Interviewer: The target is a DUF2190 family protein from Alphaproteobacteria, possibly one domain of it: MRNYVQHGNIVDLTAPLAGVVSGEGFLTGDLFGVAATDASAGQKVSTYLEGVFNLPKVTGAGLIEGQKVFWDATAKKVTASDTGNTLIGHAVETAAAAAVSVAVRLAR

The starting binder is a nanobody: QVQLVESGGGLVQAGGSLRLSCAASGSDFIILGMGWYRQAPGKERELVAAITSDGRTTYADSVKGRFTISRDNAKNTVYLQMNSLKPEDTAVYYCNFELTVFFGSRSRYGSYWGKGTPVTVSS

Structure prediction before any mutation:
Amino acid sequence: MRNYVQHGNIVDLTAPLAGVVSGEGFLTGDLFGVAATDASAGQKVSTYLEGVFNLPKVTGAGLIEGQKVFWDATAKKVTASDTGNTLIGHAVETAAAAAVSVAVRLAR
Amino acid sequence: QVQLVESGGGLVQAGGSLRLSCAASGSDFIILGMGWYRQAPGKERELVAAITSDGRTTYADSVKGRFTISRDNAKNTVYLQMNSLKPEDTAVYYCNFELTVFFGSRSRYGSYWGKGTPVTVSS
Repeated sequence: MRNYVQHGNIVDLTAPLAGVVSGEGFLTGDLFGVAATDASAGQKVSTYLEGVFNLPKVTGAGLIEGQKVFWDATAKKVTASDTGNTLIGHAVETAAAAAVSVAVRLAR
Repeated sequence: QVQLVESGGGLVQAGGSLRLSCAASGSDFIILGMGWYRQAPGKERELVAAITSDGRTTYADSVKGRFTISRDNAKNTVYLQMNSLKPEDTAVYYCNFELTVFFGSRSRYGSYWGKGTPVTVSS
């Protein structure tokens, strides 16, 4: 097979202008992933596209185990709102309205 | 929609200075980051400088100490002050904004690029 390149669970992506720190979620266009290491703006960073990660969550609304979740790139937080936000996967735990993080399984 | 307009490029002698500007206008948006890239003929586009919405800056090693990125949030404008210019700085300079654009109750995150402004540094 001559067009196979690699597994797609980790890829090198270009860090955004704000940079990223290890474990931080970020968007490259419509592609969401979690940075494996710190990277400055414009640098390539190994990025997880699969897995379960604790990510920061908007407060004020709860999430239910199995619920679709989206990424608010302005707030850099997981939200239940799909309005203008990128689908990133599903909550794998129920999170209270006051919770500041939630475990998310990354999926399309 | 969103327009990015660069200005301030041109021809300058080595050791001289230029100040680039790039203003974002059009739709309602929030700026998440601003930066300058450059591309010389036959080379890859490279980051020159970046500034975040909270004012953190990043510079390429080749320009550190000579170039300064700054912003005016009231004008949605990013600047690049280029001092002690060298012939190696000759390139097309592109501004880049990372924005969340609003249209009604909806929004969309994206990366937006200017058309480029040429800078030529002669010996």

Where do they meet?

Designer: The site is mostly loops, including target residues P16 to A18, A73, T74 and D82 to N85, with strand residues such as L27, G42 and K76. Numbering runs sequentially along each chain, without an antibody scheme. All structures and binding changes here are computed rather than measured.

Interviewer: What does L32D/M34A/F103V do to the starting baseline?

Designer: In the binder's CDR1, L32 rests against target T74 and M34 grazes target L17, while F103 in CDR3 has no lasting partner. Predicted affinity falls. The mutant cannot be placed reliably on the target. Trading leucine for a charged aspartate may cost the T74 packing, but the edits cannot be separated.

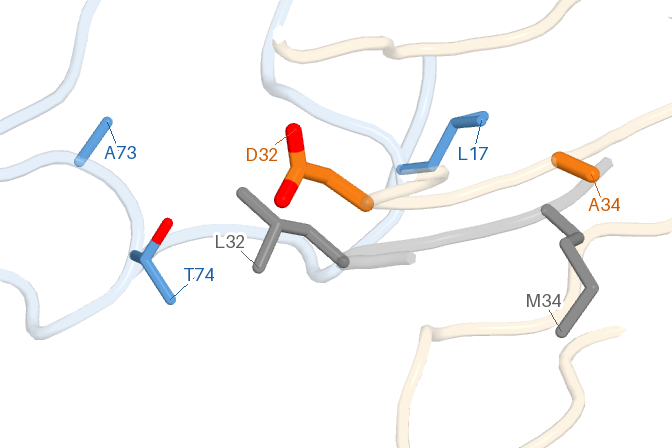
L32D/M34A near target L17, A73 and T74, with old side chains gray, new ones orange and target residues blue. These views use one predicted model apiece and draw its polar contacts as dashes; the text goes by what most predictions agree on, which may be fewer bonds.

Interviewer: What about S107H?

Designer: S107, in CDR3, lightly brushes target T83, G84 and N85. Computed binding goes up, and this mutant becomes the baseline. H107 forms a hydrogen bond with target N85, probably because histidine reaches farther than serine. That seems to outweigh the loss of binder R108's salt bridge to target D30.

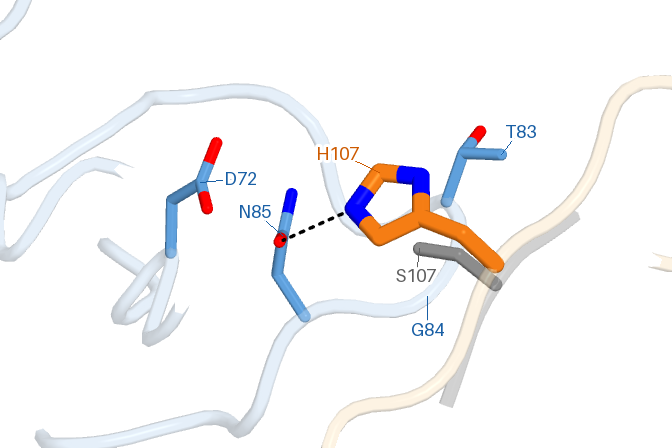
S107H beside target T83, G84 and N85.

Interviewer: And N96S/H107Y?

Designer: N96, at the base of CDR3, just reaches target L17, and H107 holds that bond to target N85. Predicted binding is much weaker, with no dependable bound arrangement. Tyrosine may be too long to reproduce histidine's bond, though N96S could also be responsible.

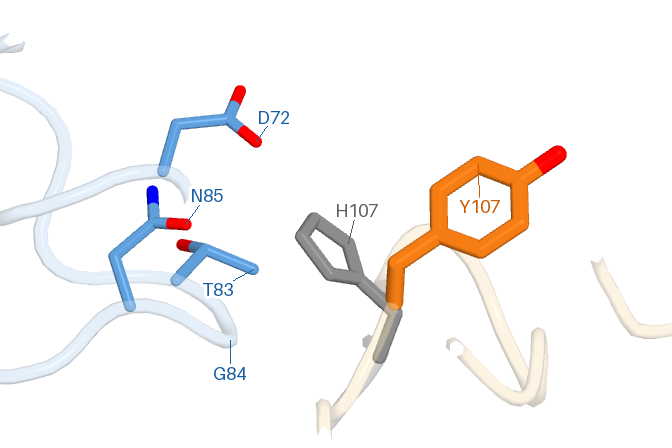
H107Y beside target T83, G84 and N85.

Interviewer: How does T58M/R108H/Y109I fare?

Designer: T58 in CDR2 skims target S40 and A41. In CDR3, R108 skims target G84, and Y109 lies against target L27 and A73. This mutant is expected to be a far weaker binder, and its placement is uncertain. Y109 has the most substantial contacts of the three, so losing its broad ring is a plausible cause.

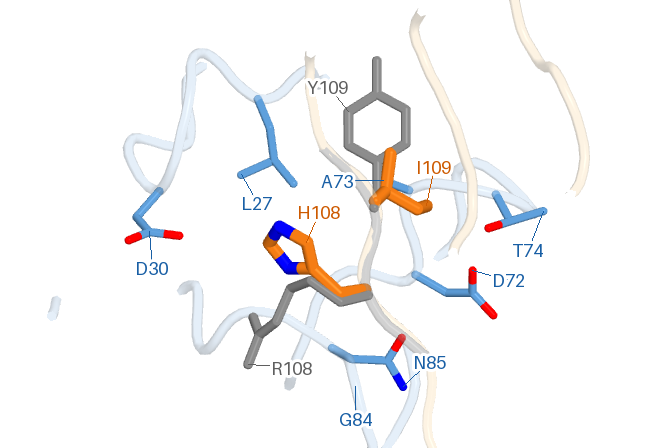
R108H/Y109I with target L27, D30, A73 and G84.

Interviewer: What happens with G35S/T100P?

Designer: Binder G35 sits at the edge of target L17, and T100 in CDR3 hydrogen-bonds to target T74. Predicted affinity falls sharply, and no convincing complex emerges. Proline has neither threonine's hydroxyl nor a backbone NH, and it might bend CDR3. Serine might also crowd position 35.

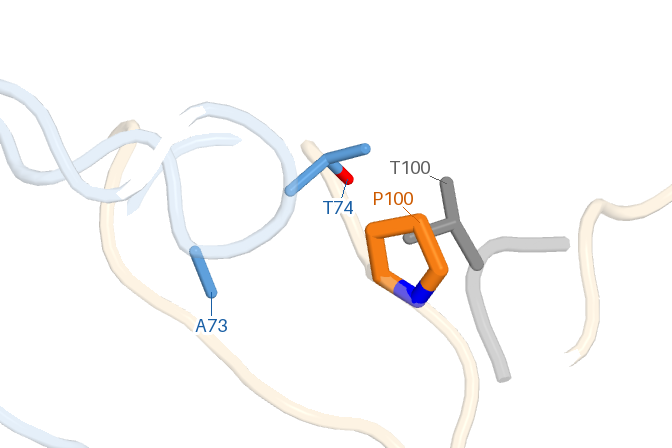
T100P near target A73 and T74.

Interviewer: And with G33T/G35L/N96D?

Designer: All three binder residues make glancing contact with target L17. Computed binding goes down a long way, leaving the binding geometry unresolved. Adding two side chains and a charge around one hydrophobic leucine may be more than that space tolerates.

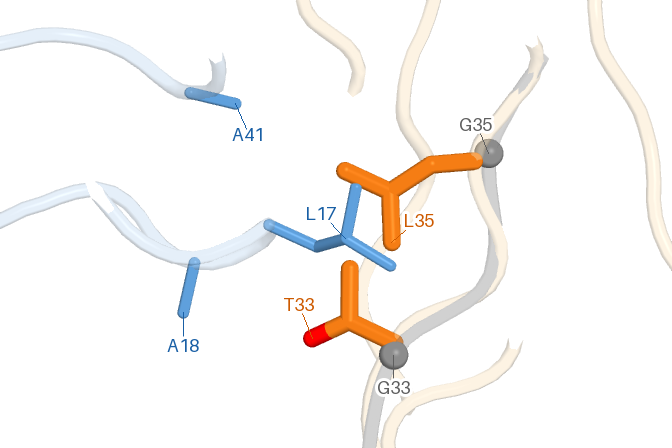
G33T/G35L with target L17, A18 and A41.

Interviewer: What does G33V/M34P give?

Designer: These CDR1 neighbours both graze target L17. Predicted binding is far weaker. There is no trustworthy structure to explain why, though proline could distort the backbone leading out of CDR1. The result doesn't show that position 33 must stay glycine.

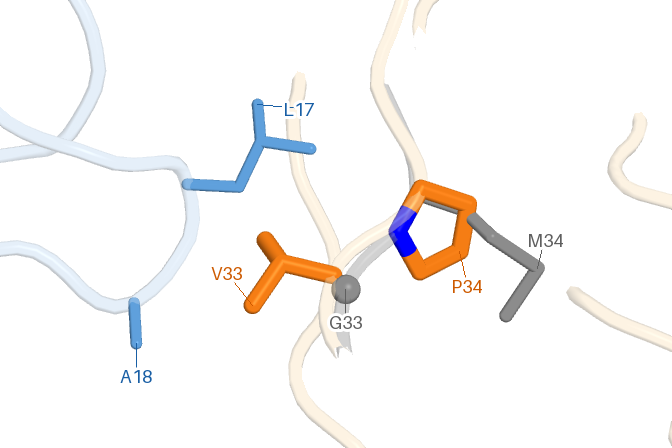
G33V/M34P near target L17 and A18.

Interviewer: How about G35D/Y109H?

Designer: Binder G35 borders target L17, while Y109 covers target L27 and A73. Predicted affinity falls steeply, and the mutant has no well-defined position on the target. Aspartate may put an unpartnered charge beside a leucine, and histidine offers a smaller, more polar ring to a nonpolar patch.

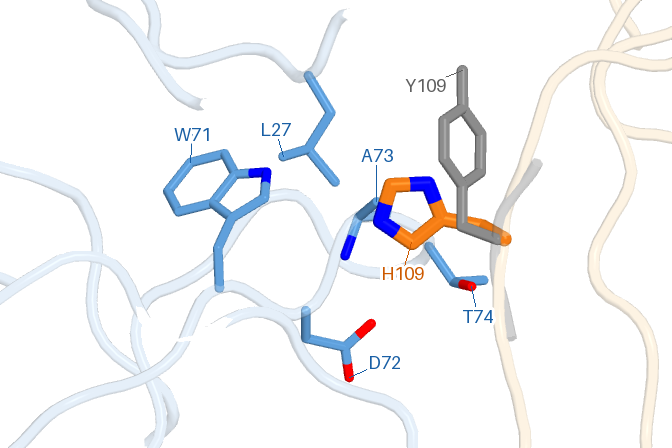
Y109H with target L27, W71 and A73.

Interviewer: And N96L/Y109M?

Designer: In CDR3, N96 has marginal contact with target L17, and Y109 leans on target L27 and A73. The mutant is expected to be a much weaker binder. Its contacts cannot be assigned with confidence. Both replacements are hydrophobic, which suggests that shape matters here as well as greasiness.

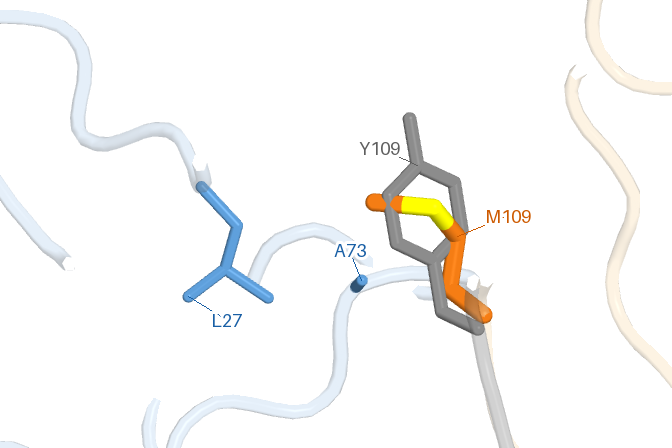
Y109M beside target L27 and A73.

Interviewer: What does E98F do on its own?

Designer: E98 in CDR3 presses against target P16 and L17 and hydrogen-bonds to the L17 backbone. Computed binding goes down sharply, with no reliable docking. Phenylalanine is bulkier and cannot make that bond, so the glutamate probably serves as a polar anchor on this target loop.

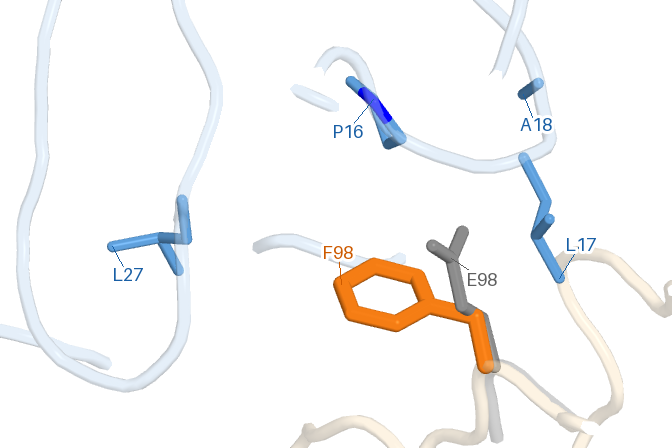
E98F with target P16, L17, A18 and L27.

Interviewer: What about L32H/G33D?

Designer: In CDR1, L32 rests on target T74, and G33 only brushes target L17. Predicted affinity rises greatly, and both edits join S107H in the baseline. H32 lies against target A73 and hydrogen-bonds to T74, while D33 meets target L17 and forms a salt bridge with K76.

The nanobody also shifts. Its framework Y37 now meets target L17, and its T100 and F102 meet target G84. Binder L47 loses contact with target G42, while T52 loses its packing and R56 its backbone bond at target A18. The new polar pairings probably drive the gain, but this mutant doesn't separate the two edits.

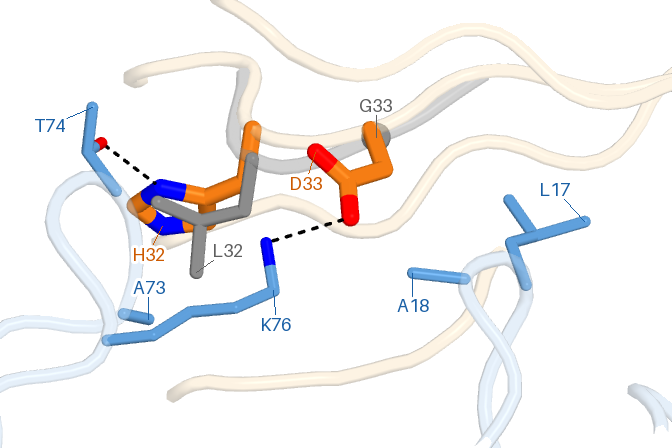
L32H/G33D with target L17, A73, T74 and K76.

Interviewer: How does S53Q/Y109K compare?

Designer: S53 in CDR2 just reaches target T74, and binder Y109 now spans target L27, G29 and A73. Predicted binding is much weaker, and the bound geometry is unclear. A flexible, charged lysine seems a poor match for that nonpolar patch, although glutamine may share the blame.

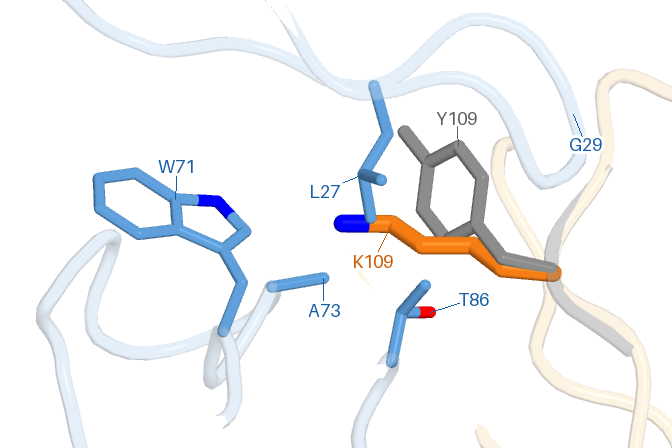
Y109K near target L27, G29 and A73.

Interviewer: And D28I/T52I/S105G?

Designer: T52 in CDR2 skims target A18, while D28 in CDR1 and S105 in CDR3 make no consistent contact. This mutant is expected to be a stronger binder, so the baseline takes all three edits. I52 nestles against target L17 and A18, whereas I28 and G105 still lack steady partners. Binder E98 gains contact with target P16, and H107 gains contact with target T83 and a bond to the D82 backbone. Isoleucine's larger nonpolar surface is a likely contributor, though the other edits could act through loop shape.

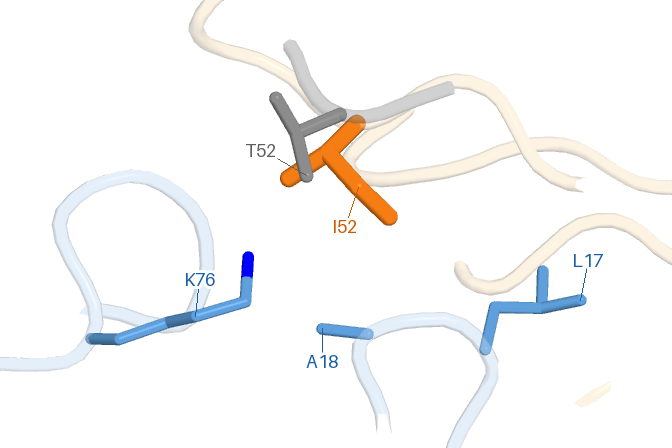
T52I beside target L17, A18 and K76.

Interviewer: What happens with N96Y?

Designer: Binder N96 still makes only slight contact with target L17. Computed binding goes down steeply. Y96 does settle against L17, but binder Y37 loses its contacts with target L17 and G42, including a hydrogen bond to the G42 backbone. The new ring apparently displaces a more useful one.

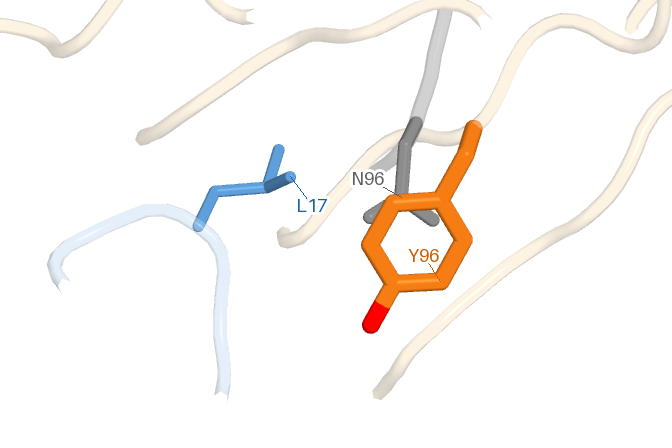
N96Y beside target L17.

Interviewer: How about D33P/G35N/S53D?

Designer: Binder D33 touches target L17 and pairs with K76, G35 borders target L17, and S53 now hydrogen-bonds to the target's T74 backbone. Predicted affinity falls a long way, and no credible complex remains. Proline cannot form the salt bridge, and a charged aspartate cannot donate a hydrogen bond as serine can. Either loss could matter, as could crowding at position 35.

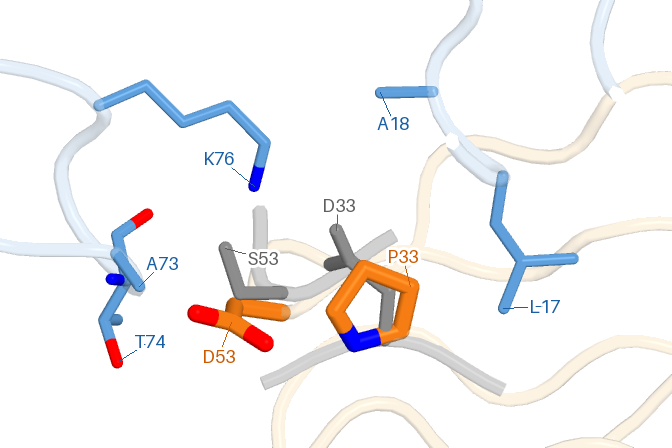
D33P/S53D with target L17, T74 and K76.

Interviewer: And D33N?

Designer: This swaps the acid for an amide at the binder residue that contacts target L17 and forms the salt bridge with K76. Predicted binding is far weaker, with no secure placement. Asparagine is nearly the same size and shape as aspartate, so the negative charge is probably what counts.

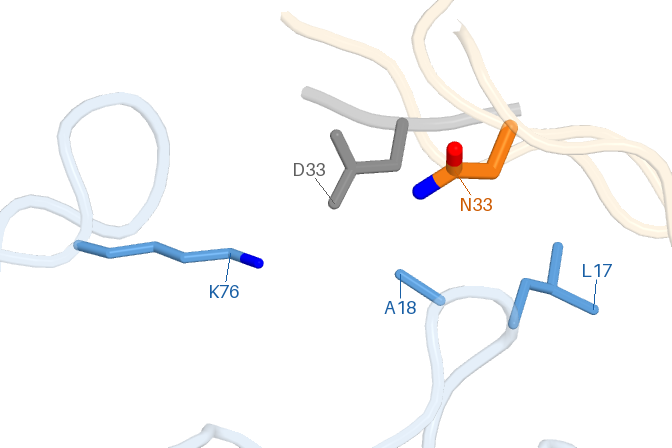
D33N near target L17, A18 and K76.

Interviewer: Which design comes out best overall?

Designer: The one carrying D28I/L32H/G33D/T52I/S105G/S107H, whose predicted binding is far stronger than the starting nanobody's: QVQLVESGGGLVQAGGSLRLSCAASGSIFIIHDMGWYRQAPGKERELVAAIISDGRTTYADSVKGRFTISRDNAKNTVYLQMNSLKPEDTAVYYCNFELTVFFGGRHRYGSYWGKGTPVTVSS

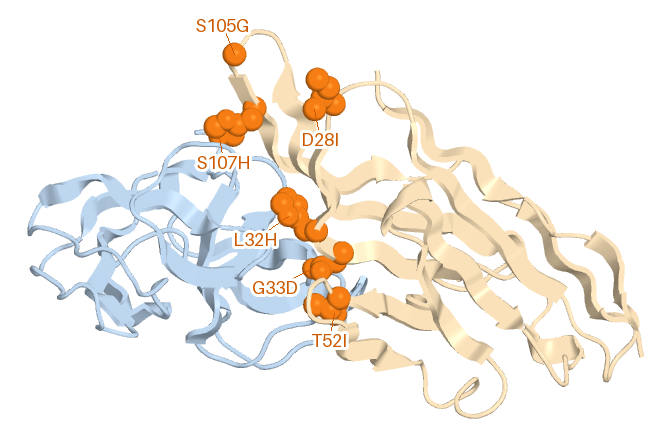
The whole final complex, with the target pale blue, the binder pale orange and side chains that differ from the start as orange spheres.

Interviewer: So what does this target want from a binder?

Designer: The predictions favor close packing around target L17, ringed by specific polar bonds. Binder Y37, A50 and I52 supply nonpolar surface there. Single edits make the clearest case for two binder acids, D33 pairing with target K76 and E98 bonding to the L17 backbone, and for histidine at 107, which engages the target loop from D82 to N85.

They also favor tyrosine at binder position 109, over target L27, G29 and A73, and histidine at 32 to bond with target T74, although neither position is ever edited alone. In the final model, binder S53, R56 and Y37 bond to the target backbone at T74, A18 and G42 respectively, and binder R108 again pairs with target D30.

The things to avoid are removing either acid and putting a bulky ring at binder position 96. Every mutant that replaces binder G35, N96 or Y109, or introduces a proline, has much lower predicted affinity, though most of that evidence comes from combined edits. An added contact with target L17 does not guarantee a predicted gain, because it may push aside a neighbour that contributes more.